The target was the chi subunit of DNA polymerase III from Rhodocyclaceae: MAMPRVDFYHNAPDRLAVAVKLAHKSFANRLALVVIAPEERQAQAFDRQLWSLPPLAFTPHCRAESPLASETPIIIARHLGELPAHLRASLLLNLGQAVPEGYERFERILEIIGQDADERLPGRERVGHYKQAGCTVNFHDLGQQRAN

The starting design was a 69-residue minibinder: MNFGFPLKIRIPSEGYHGKIETLEALEEVIKFLREEKKKLDEEERKYVELVLEFLERLYRKFKEEEERR

The site centered on a largely nonpolar target loop running from L53 through F58 to P60. Around it lay the target's H24, F27 and A28 on one helix, W51 on another, the charged R30, and a stretch from S66 to P73 that included the acidic E71. The binder laid its first strand against target W51 and F58, while its second helix reached from target F27 to E71. All structures and changes in binding described here came from computational prediction, and none was measured.

The first candidate changed Y to F at position 47, in the binder's second helix. Y47 had rested against target H24, F27, A28 and A57 and hydrogen-bonded to T59. The edit was predicted to diminish binding, so the starting design remained the incumbent, the best design so far. The candidate could not be placed reliably on the target. Since F is Y without its hydroxyl, this spot probably needed a hydrogen-bonding group.

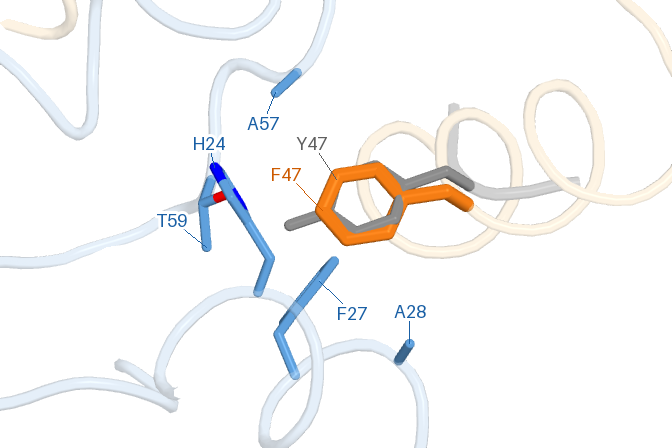
Y to F at position 47, with the old side chain gray, the new one orange, and target H24, F27, A28, A57 and T59 blue. These views use one predicted model apiece and draw its polar contacts as dashes; the discussion ignores those that don't recur across predictions.

Next came K to P at position 19, a second-strand residue with no lasting target contact. Predicted affinity was about the same, and the edit was not kept. P19 grazed target W51 and the binder shifted, losing contacts from its P6, L7 and K8 to target L68, P60 and W51, respectively. Those contacts may have contributed little.

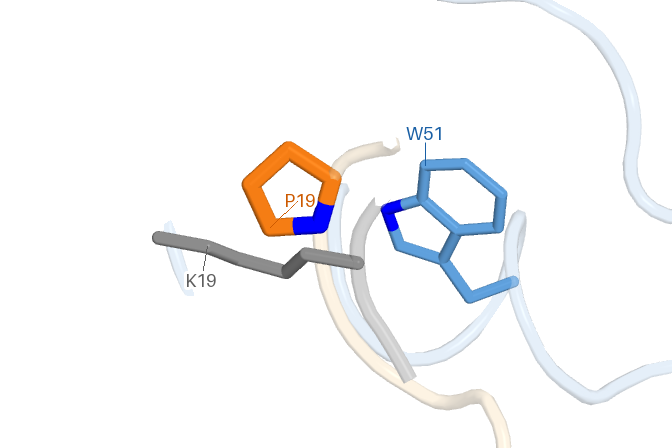
K to P at position 19 near target W51, with the old binder superimposed on the new pose.

Three edits then came together: P to T at position 6, G to A at position 18 and L to Y at position 33. Loop residue P6 had touched target S66 and L68, G18 in the second strand had no regular partner, and L33 in the first helix had met target F58. This candidate scored above the incumbent and replaced it. T6 and A18 made no consistent contact, while Y33 covered target A57 as well as F58. Among other rearrangements, binder R10 gained a hydrogen bond to the backbone of target P55, and binder I9 left target W51. The broader ring may have suited the nonpolar loop, but no single edit could be credited.

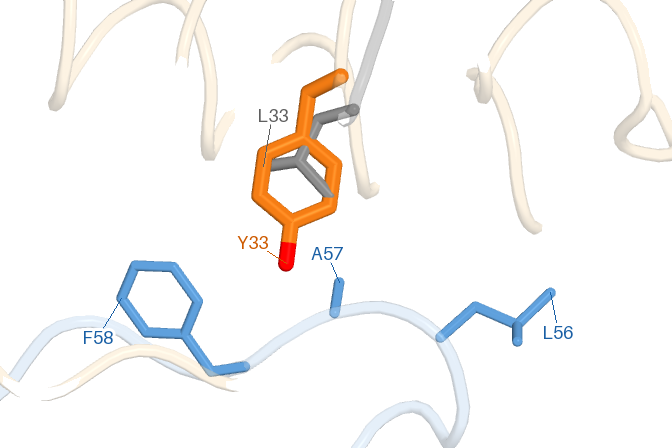
L to Y at position 33, beside target L56, A57 and F58.

F to E at position 5 altered a loop residue that lay against target P67 and L68. It was predicted to be tolerated, without gain, and the incumbent stayed. E5 found no stable partner, suggesting that the ring's packing had been dispensable.

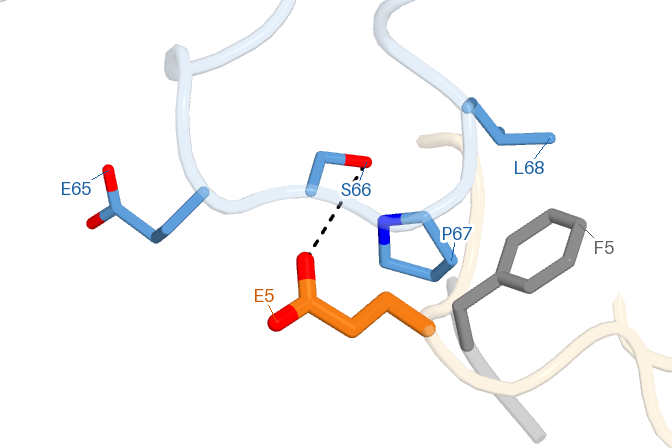
F to E at position 5, with target E65, S66, P67 and L68.

In the second helix, K to R at position 61 replaced a residue that packed against target E71 and formed a salt bridge with it. Predicted affinity was lower. R61 retained both interactions, so the contacts did not explain the drop.

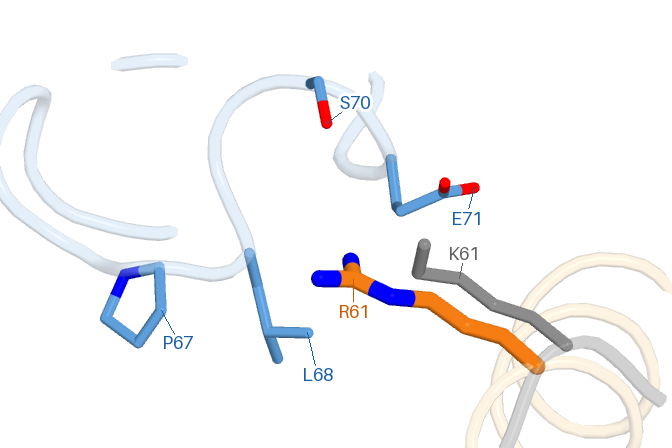
K to R at position 61, near target P67, L68, S70 and E71.

Another candidate combined L to A at position 50, E to D at position 53 and F to Y at position 54, all in that helix. L50 had touched target F27, A28 and R30, E53 had paired with target R30, and F54 had lain on target P60 and P73. The set scored below the incumbent. All three positions kept their partners, and Y54 added target F27 and a hydrogen bond to the E71 backbone, while binder Y47 lost target H24 amid other shifts. The shorter side chains at 50 and 53 may have fitted less snugly, though the edits were not tested separately.

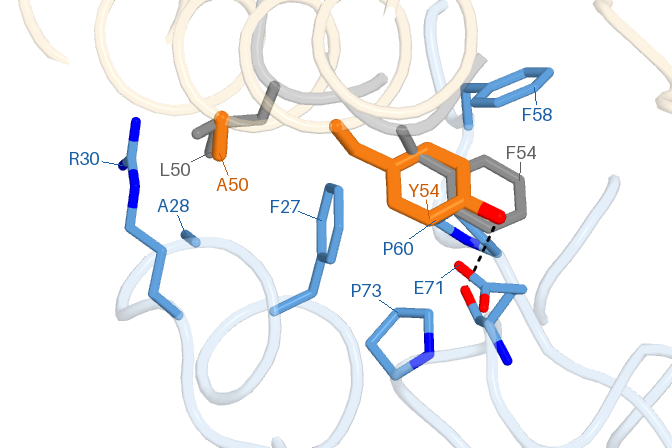
F to Y at position 54 and L to A at position 50, among target F27, A28, R30, P60, E71 and P73.

R to E at position 10 was tried with R to K at position 57 and L to Y at position 58. Loop residue R10 had hydrogen-bonded to the backbone of target S52 and P55. In the second helix, R57 had bonded to the backbone of target E71, and L58 had leaned on that same residue. The combination was predicted to be severely damaging, and no dependable bound arrangement emerged. Glutamate cannot donate hydrogen bonds as arginine does, and a ring at 58 might have caused crowding; either could have contributed.

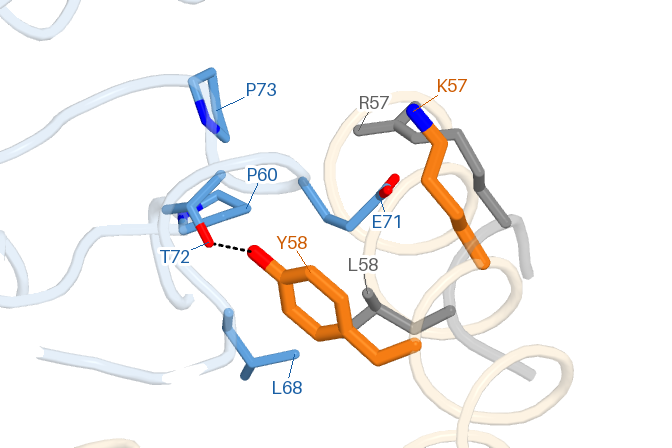
L to Y at position 58 and R to K at position 57, with target P60, L68, E71, T72 and P73.

The next edit was Y to H at position 47, where the tyrosine now touched target H24, F27 and P54 and hydrogen-bonded to T59. It was predicted to boost binding and was carried forward. H47 packed against target F27, P54 and T59 and made hydrogen bonds to H24, T59 and the F58 backbone. With two nitrogens in a compact ring, histidine probably satisfied more of this pocket's polar groups while still offering a flat packing surface.

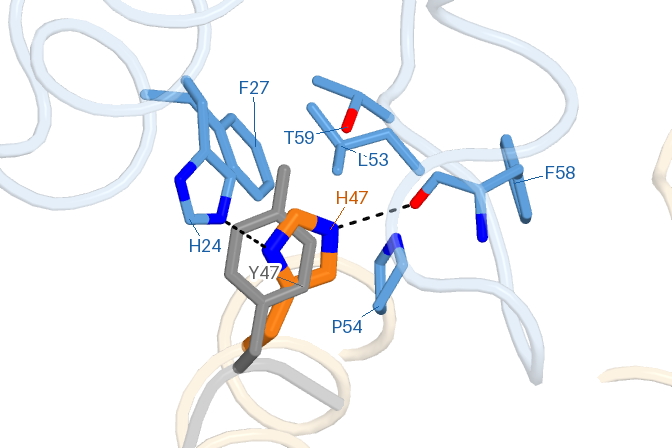
Y to H at position 47, surrounded by target H24, F27, L53, P54, F58 and T59.

I to V at position 9 trimmed a first-strand residue resting on target F58. Predicted affinity was higher, making this the incumbent. V9 still touched target F58, while binder R10 gained a hydrogen bond to the target W51 backbone and binder Y16 reached target D47 and R48. Removing one carbon may have let the adjoining binder loop settle more comfortably.

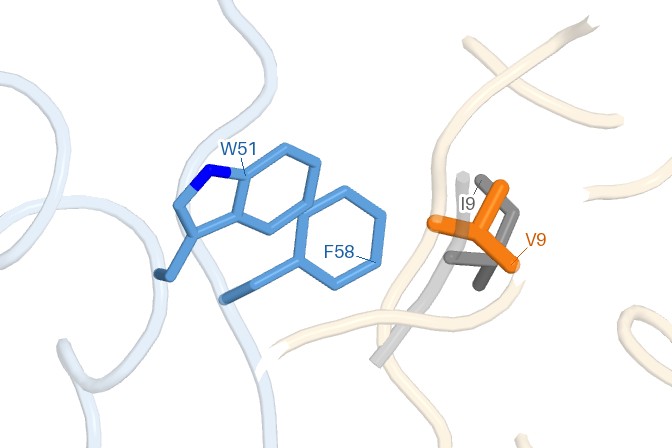
I to V at position 9, beside target W51 and F58.

H to N at position 47 exchanged the ring that packed against target F27, P54 and T59 and bonded to H24, T59 and the backbone of L53 and F58. The candidate scored far below the incumbent. N47 kept only the bond to target F58, and binder P12 and Y16 also lost contacts. Polarity alone seemed insufficient, as the small amide probably lacked the ring's reach and surface.

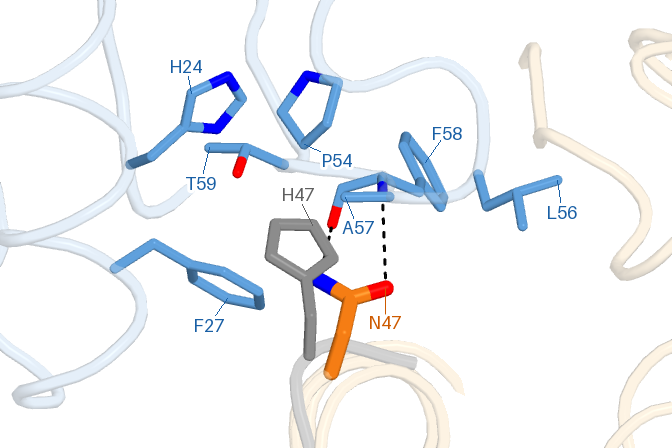
H to N at position 47, with target H24, F27, P54, F58 and T59.

A second-helix candidate joined F to Y at position 54, R to V at position 57 and K to F at position 61. F54 had covered target P60 and P73, R57 had held target E71 by a salt bridge and a backbone hydrogen bond, and K61 had lain against that glutamate. Together the edits were predicted to diminish binding. Y54 gained a hydrogen bond to target T72, but V57 only brushed target E71 and F61 had no persistent contact. Removing positive charges beside an acidic residue was a plausible cost.

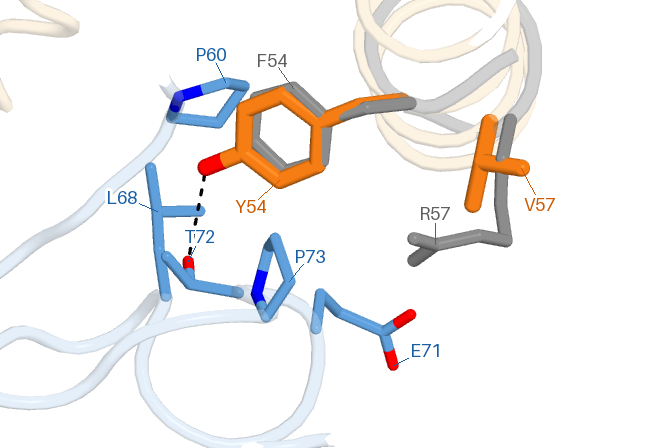
F to Y at position 54 and R to V at position 57, near target P60, L68, E71, T72 and P73.

F to G at position 5 removed the side chain lying on target P67 and L68. The candidate scored level with the incumbent and was not adopted. G5 merely skimmed target P67, which, like the earlier glutamate, suggested that this position mattered little.

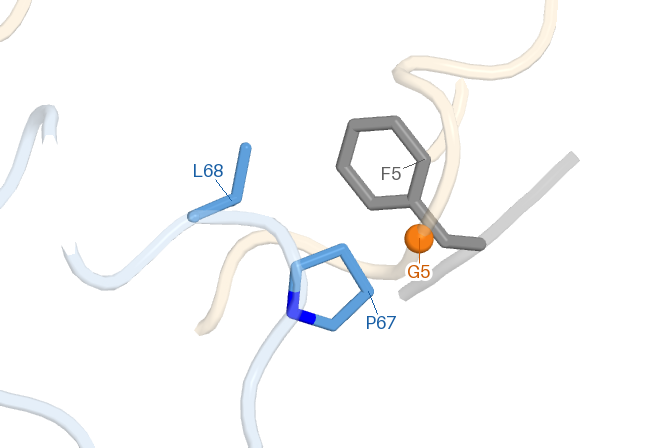
F to G at position 5, beside target P67 and L68.

R to K at position 34 changed a first-helix residue without a regular target partner. Predicted affinity was essentially unchanged, and R34 stayed. K34 had no partner either, as might be expected outside the interface.

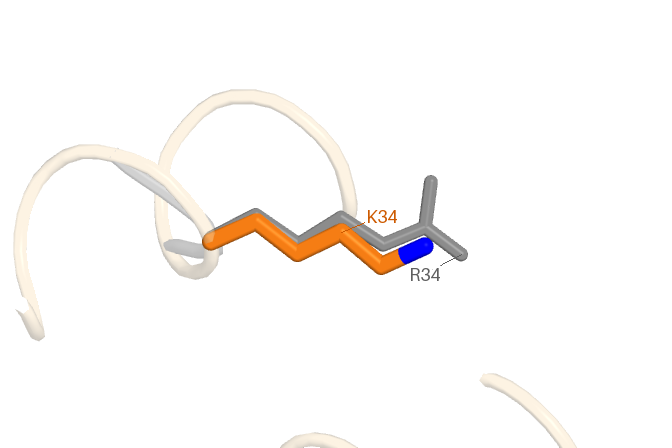
R to K at position 34, with no target residue near enough to draw.

Y to H at position 16 came with Y to K at position 33 and R to K at position 57. Loop residue Y16 had bonded to target D47 and touched R48 and W51, Y33 had covered target A57 and F58, and R57 had paired with target E71. Predicted affinity was much lower. None of the new residues held a contact, and binder H47 lost its bond to target H24. A charged lysine probably suited the nonpolar loop poorly, although the other edits could have shared the blame.

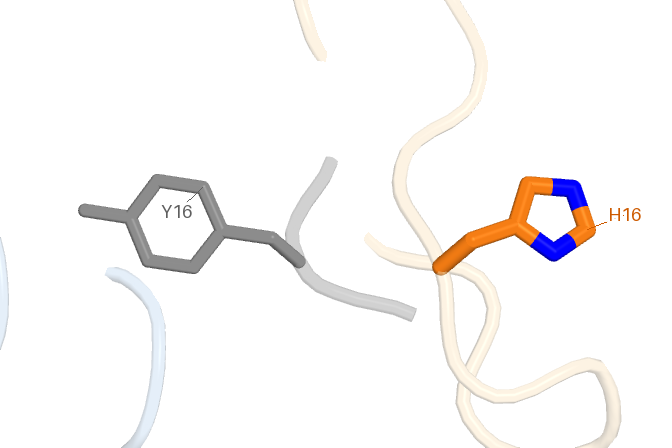
Y to H at position 16, with the old binder overlaid on the new pose and no target residue within drawing range.

The following candidate carried V to I at position 9, H to N at position 17 and H to T at position 47. V9 had touched target F58, loop residue H17 had touched target W51, and H47 had filled the pocket around target H24, F27 and T59. It scored far below the incumbent, and its position on the target was uncertain. It reversed one favorable edit and again put a small polar residue at 47, both likely liabilities; the role of N17 was unresolved.

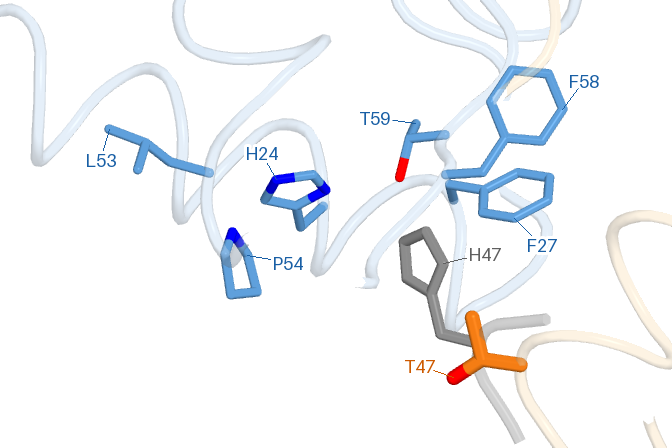
H to T at position 47, among target H24, F27, L53, P54, F58 and T59.

Y to E at position 16 replaced the tyrosine contacting target D47, R48 and W51. The edit was predicted to be tolerated, but did not displace the incumbent. E16 made only glancing contact with target W51. The tyrosine's interactions therefore seemed optional, hinting that the earlier loss alongside H16 owed more to K33 or K57.

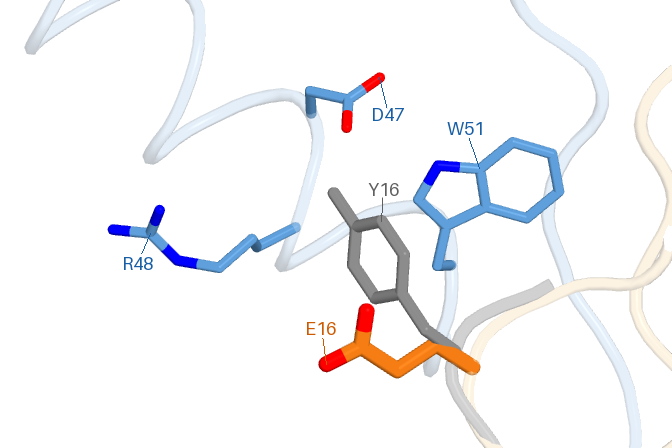
Y to E at position 16, near target D47, R48 and W51.

Y to M at position 16 was combined with F to N at position 54 and K to Y at position 61. Y16 had met target D47, R48 and W51, F54 had sat on target P60 and P73, and K61 had touched target E71. These edits were predicted to diminish binding sharply, and no reliable complex was obtained. Placing a small amide against two nonpolar prolines was a likely cause, though it was never isolated.

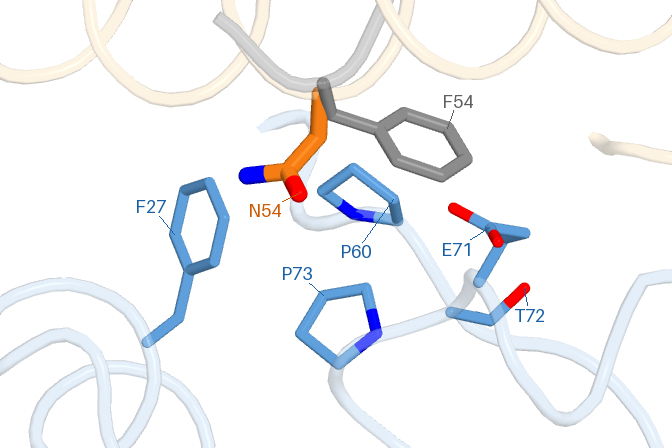
F to N at position 54, with target F27, P60, E71, T72 and P73.

The best design overall carried T6, V9, A18, Y33 and H47. Its predicted affinity was far higher than the starting design's, and its interface was modelled with confidence. Its sequence was: MNFGFTLKVRIPSEGYHAKIETLEALEEVIKFYREEKKKLDEEERKHVELVLEFLERLYRKFKEEEERR

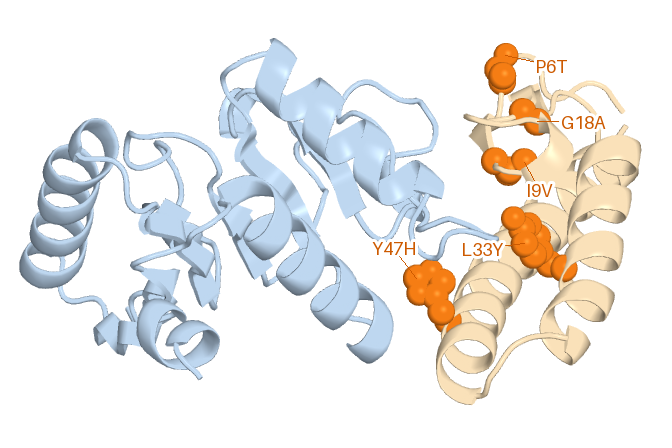
The final complex, with the target pale blue, the binder pale orange and side chains that differ from the start as orange spheres.

The predictions favored a binder that gripped the target's L53 to P60 loop through both packing and hydrogen bonds. The clearest preference was at binder position 47, for a ring able to hydrogen-bond: H surpassed Y, whereas F and especially N were unfavorable. At position 9, against target F58, the smaller V was preferred to I.

Combined edits gave more tentative support to binder R10 along the target backbone, an aromatic residue at 33 over target A57 and F58, L50 against target F27 and A28, and F54 on target P60 and P73. Beside target E71, the favored pair was binder R57 and K61, and even arginine at 61 fared worse. Binder positions 5, 16, 19 and 34 tolerated the single edits tried. The changes to avoid, by these predictions, were small polar or charged replacements for the rings at 33, 47 and 54, and loss of the positive side chains at 10, 57 and 61.